# Editing a nanobody against ribosome-binding factor A

A strand-borne glutamate of bacterial ribosome-binding factor A faces arginines from the starting nanobody, in a site of strands, helices and loops. All structures and binding outcomes here are computed estimates, not measurements.

Target: MPSPIRLTRINDRFQQELSMMFARSEVRDPRVAGVTVTEVSVDREFSYAEIYVSAVEGITRSDEILKGLESATPFIRKYLSDRIELRSFPRLRFHWDVTPEKADRIEQIIAAIHADDKKKK

Starting nanobody: QVQLVESGGGLVQAEGSLRLSCLVSGDVKDNAILGWYRQAPGKQREFVARINSGGTARYADSVRGRFTISKDNSKKTLYLQMGSLQPEDTAVYYCRLRSGDSYWGQGTQVTVSS

The predicted pose of the binder on its target:
Amino acid sequence: MPSPIRLTRINDRFQQELSMMFARSEVRDPRVAGVTVTEVSVDREFSYAEIYVSAVEGITRSDEILKGLESATPFIRKYLSDRIELRSFPRLRFHWDVTPEKADRIEQIIAAIHADDKKKK
Amino acid sequence: QVQLVESGGGLVQAEGSLRLSCLVSGDVKDNAILGWYRQAPGKQREFVARINSGGTARYADSVRGRFTISKDNSKKTLYLQMGSLQPEDTAVYYCRLRSGDSYWGQGTQVTVSS
Repeated sequence: MPSPIRLTRINDRFQQELSMMFARSEVRDPRVAGVTVTEVSVDREFSYAEIYVSAVEGITRSDEILKGLESATPFIRKYLSDRIELRSFPRLRFHWDVTPEKADRIEQIIAAIHADDKKKK
Repeated sequence: QVQLVESGGGLVQAEGSLRLSCLVSGDVKDNAILGWYRQAPGKQREFVARINSGGTARYADSVRGRFTISKDNSKKTLYLQMGSLQPEDTAVYYCRLRSGDSYWGQGTQVTVSS
């Protein structure tokens, strides 16, 4: 069973390698353009790596990006396994991280309502 | 089945401190991401802090430096140590667990008086 310190290093290493992979456009699927890795959480038994992502465009790109990531999962897993040495390499699961943009989306809706109200002056 | 029970909320003076607890029970995977969110009156629920399986913490800019998230795996408890509290920190604070699905506690009220 890896220690909490070892899990921290593994989570950090996954995030570093994934971030570099996307920055270098190693995944050629255009659906993943602009993706940012926001969190990685690997379980102690190395069964799964939960990878959370976002993009500047927000939730409107979530379906597109997740489908691209799911399609590219075998490539991404191979890419990581070549660079991160583990006794057993986890399966990857990708999730959209709605946390950063949730307040912004509500503010955008409110701003659209107020703009519509001003038109009715 | 996962259950989250928050405690430790209350009334506190400005510049004061408070520690929130969230007891986690049920079939919880150890790659779960635990976090705190808050909702002030008339506002949307907003992110406060989260912690991953390795113990890496992340914070909203509004609380960075004042709040500390931590967990105790042996007690299955998530904590939020809140310092330098201000009236704008007044909200219902919610514990959240992400493990594929998302689970929420019922919330605990924090009120900061001037």

Numbering runs sequentially along each chain, not by an antibody scheme. Each step edits the parent, the best binder so far.

## Step 1

Ala32Val, Ile33Lys and Gly54Ser alter residues that respectively graze target Ser41, rest against target Glu39, Ser41 and Tyr52, and hydrogen-bond through backbone to target Thr8. Is the predicted complex more or less stable?

Less stable, with no reliable pose. Lysine may suit the snug position 33 poorly, but no edit is isolated.

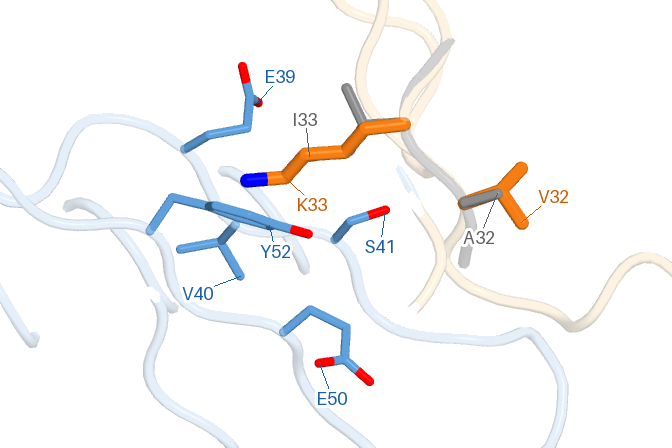
Ile33Lys and Ala32Val laid onto the parent's pose near target Glu39, Ser41 and Tyr52, with old side chains gray, new ones orange and target residues blue. Here and below, any dashes link polar atoms that lie close in one sampled model; some don't hold up in repeat predictions, and the text doesn't count them.

## Step 2

Arg50Tyr, Asn52Phe and Arg58Leu replace CDR2 residues that all bond to target Glu39, the arginines by salt bridges. Does the model give a better or worse binder?

A worse one, without a convincing placement. Depriving the carboxylate of these partners is a plausible cause.

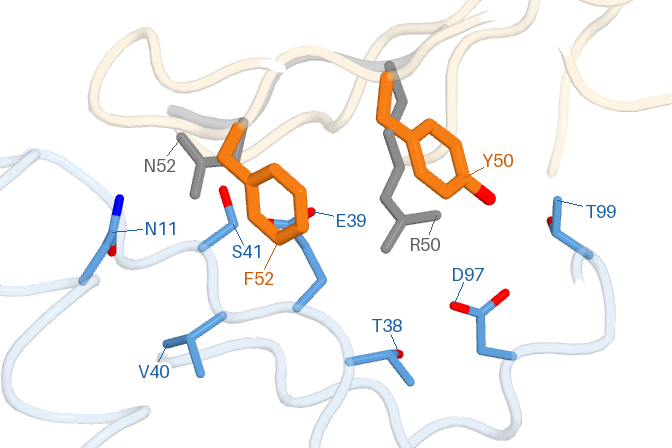
Arg50Tyr and Asn52Phe laid onto the parent's pose near target Thr38, Glu39 and Val40.

## Step 3

Asp30Tyr, Asn31Leu and Arg50Leu change residues that bond to target Arg44, to Ser41 and Glu50, and to Glu39, respectively. Do they affect predicted binding?

Yes, they weaken it, and the pose becomes uncertain. Greasier side chains probably suit this polar surface poorly, though blame cannot be divided.

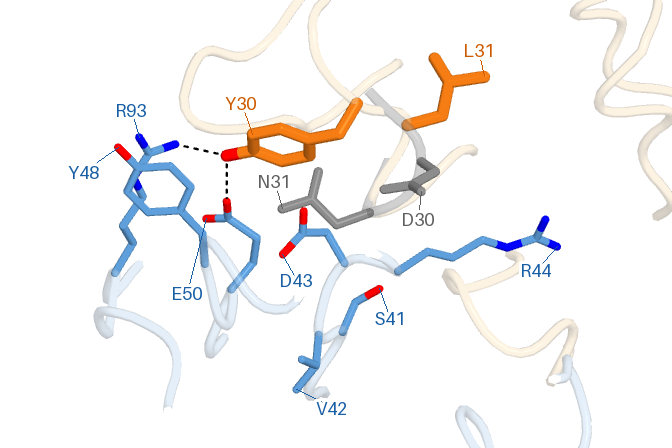
Asp30Tyr and Asn31Leu near target Ser41, Arg44 and Glu50.

## Step 4

Asp30Gly removes a CDR1 side chain that pairs with target Arg44 but lies near the like-charged Asp43. Does computed stability rise or fall?

It falls, and no dependable pose emerges. Glycine offers this charged loop no partner and may loosen CDR1.

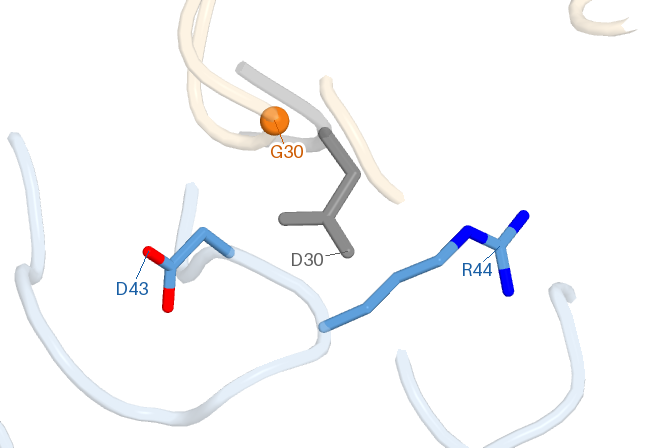
Asp30Gly beside target Asp43 and Arg44.

## Step 5

Ser53Leu replaces a CDR2 serine hydrogen-bonded to target Asn11, Ser41 and the Val42 backbone. Is the predicted binder better or worse?

Neither, so the parent stays. The pose shifts and leucine leans on target Leu7 and Arg44, perhaps offsetting the lost hydrogen bonds.

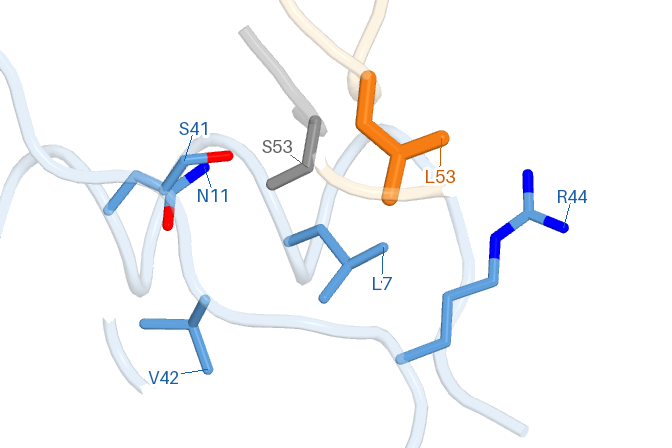
Ser53Leu among target Leu7, Asn11, Ser41 and Arg44.

## Step 6

Thr56Ser trims a methyl group from a CDR2 residue that brushes target Thr8 and Asp12. Does modelled binding change at all?

Yes, it strengthens, and this becomes the parent. Serine still skims target Thr8, while binder Asn52 loses its bond to the target's Val40 backbone. These contacts do not explain the gain.

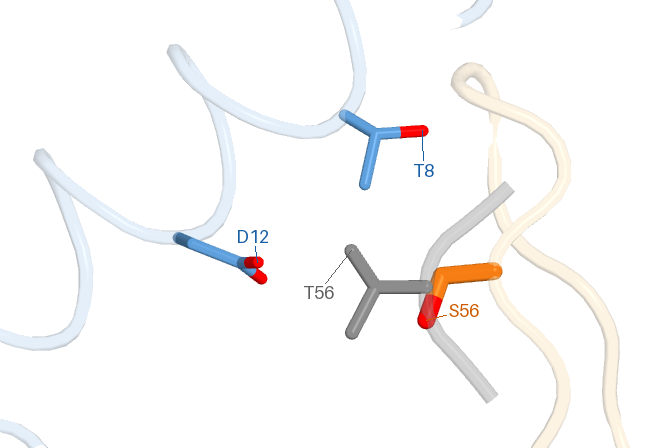
Thr56Ser beside target Thr8 and Asp12.

## Step 7

Ser99Asn enlarges a CDR3 residue in faint contact with target Tyr52. Would the computed complex be more or less stable?

Less stable, so the edit is dropped. Asparagine keeps that faint contact, leaving the cause unclear.

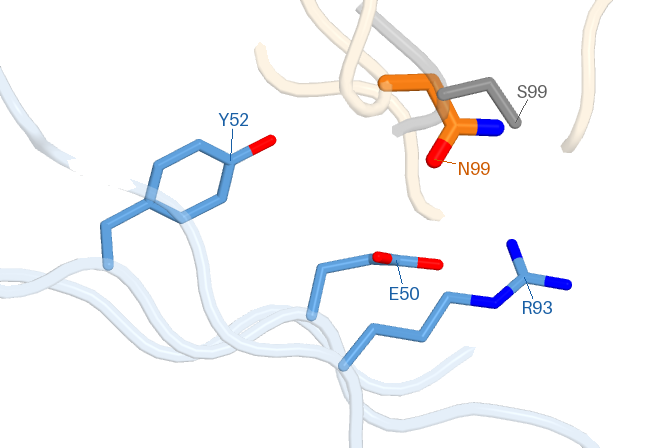
Ser99Asn near target Glu50, Tyr52 and Arg93.

## Step 8

Ile33Val and Ser53Ala shrink residues touching target Ser41, while Gly100Arg replaces a CDR3 glycine whose backbone bonds to target Tyr52. Do they make a better or worse binder in the model?

A far worse one, with no trustworthy pose. Lost packing, lost hydrogen bonds or added bulk could each contribute.

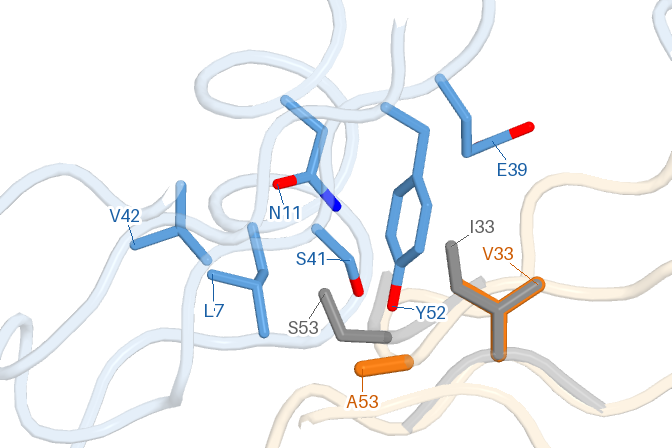
Ser53Ala and Ile33Val laid onto the parent's pose near target Asn11, Ser41 and Tyr52.

## Step 9

Lys29Tyr, Arg50Glu and Gly100Arg change a lysine near target Arg93, a salt-bridge partner of target Glu39 and that same glycine. Is any effect on binding expected?

Yes, a large weakening, with no settled pose. The new glutamate probably repels target Glu39, but Gly100Arg, shared with step 8, is also suspect.

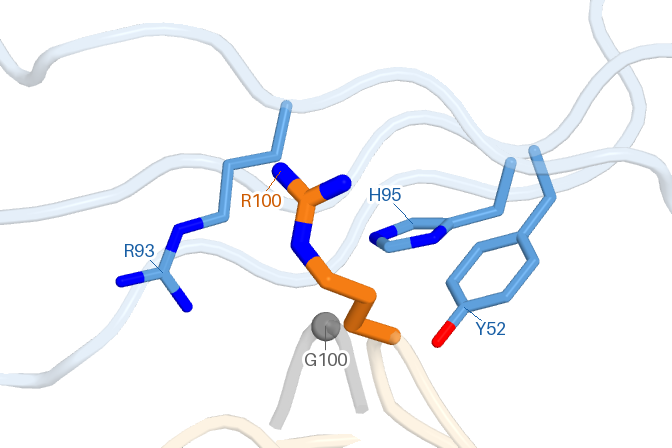
Gly100Arg near target Tyr52, Arg93 and His95.

## Step 10

Gly100Ser alone adds a small side chain where the backbone bonds to target Tyr52. Does predicted stability go up or down?

Far down, and the model cannot place the binder reliably. With serine and both arginine variants faring badly, this position probably needs glycine's tiny size or backbone freedom.

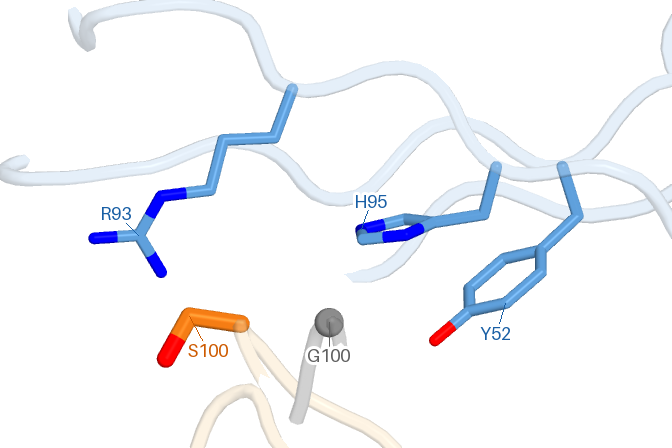
Gly100Ser near target Tyr52, Arg93 and His95.

## Step 11

Ser53Gln, Gly54Glu and Ser99Val alter residues bonded to target Asn11, Ser41 and Val42, bonded to target Thr8, and grazing target Tyr52, respectively. Is the modelled binder better or worse?

Worse. Glutamine keeps bonds to target Ser41 and Val42 but loses Asn11, and glutamate merely rests against target Thr8. A looser hold on that helix may be responsible, though valine could contribute.

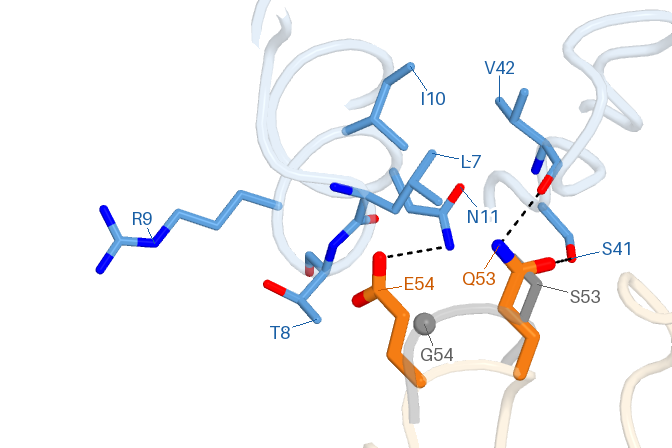
Ser53Gln and Gly54Glu near target Thr8, Asn11 and Ser41.

## Step 12

Asp101Glu lengthens a CDR3 residue with no lasting target contact. Does it matter for predicted binding?

Not really, and the parent stays. Glutamate makes no lasting contact either, which probably explains the tolerance.

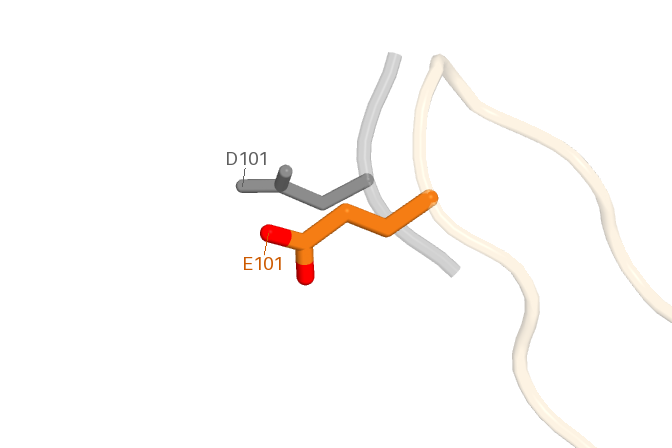
Asp101Glu, with no target residue close enough to draw.

## Step 13

Gly54Asn, Tyr59Ser and Ser99Tyr change the glycine bonded to target Thr8, a tyrosine out of contact and the serine skimming target Tyr52. Is the computed complex more or less stable?

About equally stable, so none is kept. Asparagine bonds to target Thr8, and the new tyrosine reaches target Glu50 and Arg93. Binder Asn52 loses its bond to target Glu39, so gains and losses may cancel.

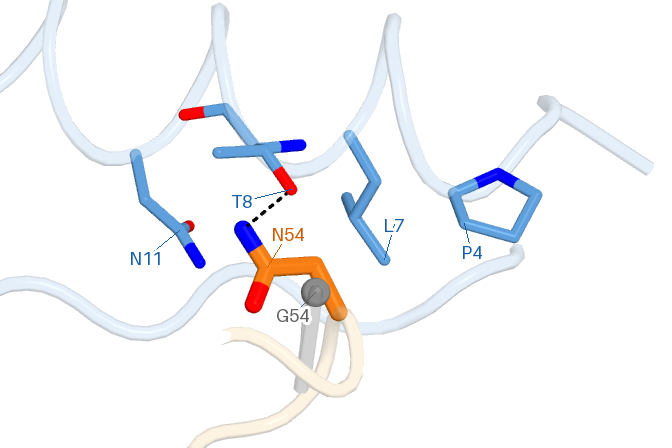
Gly54Asn near target Leu7, Thr8 and Asn11.

## Step 14

Asn52Arg replaces a CDR2 residue hydrogen-bonded to target Glu39. Does the prediction show a better or worse binder?

A better one, which becomes the parent. Arginine forms salt bridges with target Asp12 and Glu39, lies against Asn11 and bonds to the Val40 backbone. Its length and charge apparently let it link acids on helix and strand. Binder Ser53 also gains contacts with target Leu7 and Asn11.

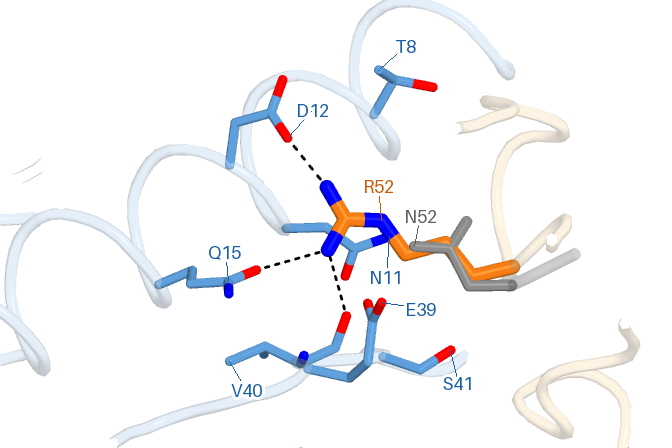
Asn52Arg among target Asn11, Asp12, Glu39 and Val40.

## Step 15

Ile33Leu moves the branch point of a CDR1 side chain nestled against target Glu39, Ser41 and Tyr52. Does computed binding notice?

Yes, it weakens. Leucine touches the same residues, but binder Ser53 loses target Leu7 and Asn11. The altered shape may nudge CDR2 away from the helix.

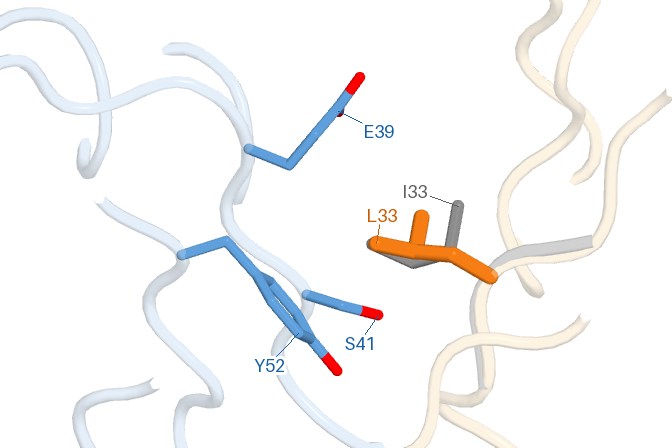
Ile33Leu against target Glu39, Ser41 and Tyr52.

## Step 16

Gly54Asn, Gly55Gln and Gly100Asp replace the CDR2 glycines beside target Thr8 and the CDR3 glycine bonded to target Tyr52. Does modelled stability rise or fall?

It falls sharply, leaving no credible pose. Step 13 tolerated Gly54Asn and step 10 implicates position 100, making Gly100Asp the likeliest cause, though Gly55Gln is untested alone.

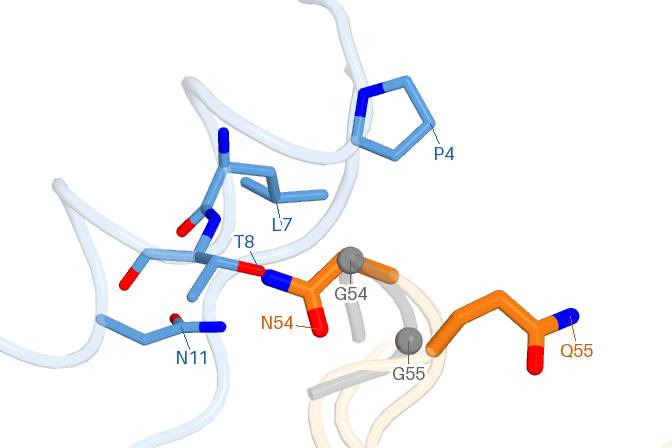
Gly54Asn and Gly55Gln laid onto the parent's pose near target Leu7, Thr8 and Asn11.

## Step 17

Lys29Arg, Asp30Lys and Asp101Glu change the lysine near target Arg93, the aspartate between target Asp43 and Arg44, and the aspartate lacking contacts. Is the predicted binder better or worse?

Better, and all three are carried forward. Arg29 pairs with target Glu50 and hydrogen-bonds to His95, though still near Arg93. Lys30 trades target Arg44 for a salt bridge with Glu45, escaping repulsion from Asp43. As Asp101Glu was neutral earlier, the CDR1 pair probably drives the gain, but neither is isolated.

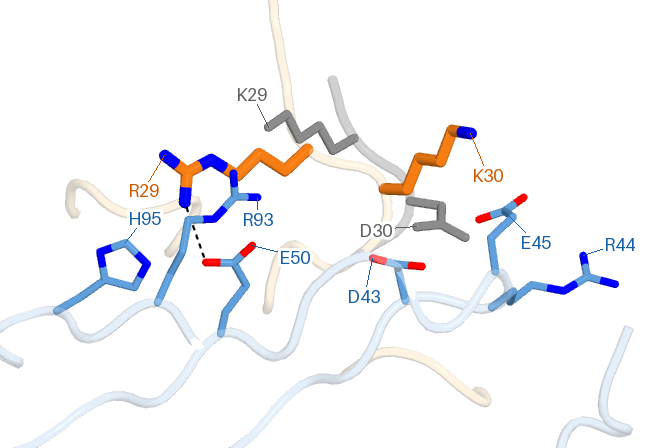
Asp30Lys and Lys29Arg near target Asp43, Glu45, Glu50 and His95.

## Step 18

Arg29Pro replaces the arginine bonded to target Glu50 and His95. Does it do anything to expected binding?

Yes, it weakens it, so arginine stays. Proline makes no lasting target contact. The lost bonds probably matter, and its ring may also constrain CDR1.

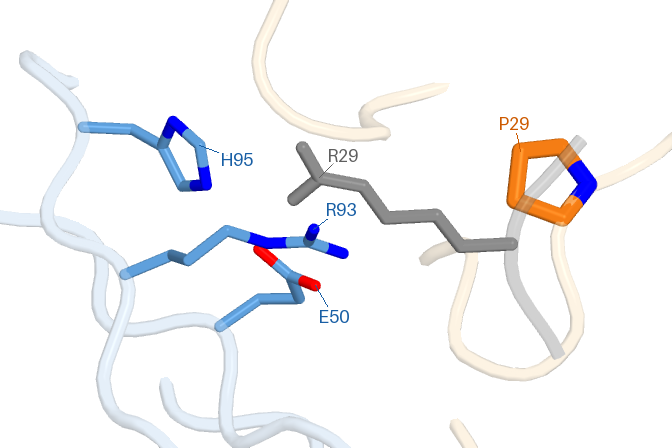
Arg29Pro near target Glu50, Arg93 and His95.

## What this target wants

The best design, from step 17, carries Lys29Arg, Asp30Lys, Asn52Arg, Thr56Ser and Asp101Glu. Its predicted binding is far better than the start's, with a confidently modelled interface.

Final nanobody: QVQLVESGGGLVQAEGSLRLSCLVSGDVRKNAILGWYRQAPGKQREFVARIRSGGSARYADSVRGRFTISKDNSKKTLYLQMGSLQPEDTAVYYCRLRSGESYWGQGTQVTVSS

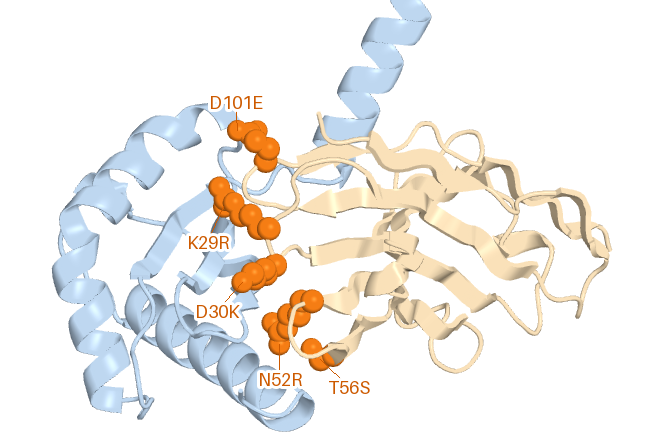
The final complex, with the target pale blue, the binder pale orange and changed side chains as orange spheres.

The predictions favor positive side chains facing the target's acids: binder Arg52 between Asp12 and Glu39, Arg50 at Glu39, Arg29 at Glu50 and Lys30 at Glu45. Binder Arg96 and Arg98 also pair with target Asp97, though neither was edited.

They also favor close-fitting shapes on the binder: isoleucine at 33, serine at 56 and especially glycine at 100. Binder Asn31 and Ser53 hydrogen-bond around target Ser41, although leucine is tolerated at 53. Position 101 accepts either acid.

The predictions disfavor replacing Gly100, putting proline at 29, glycine at 30, leucine at 33 or asparagine at 99, and, on the evidence of combined edits, surrounding target Glu39 with greasy or acidic side chains.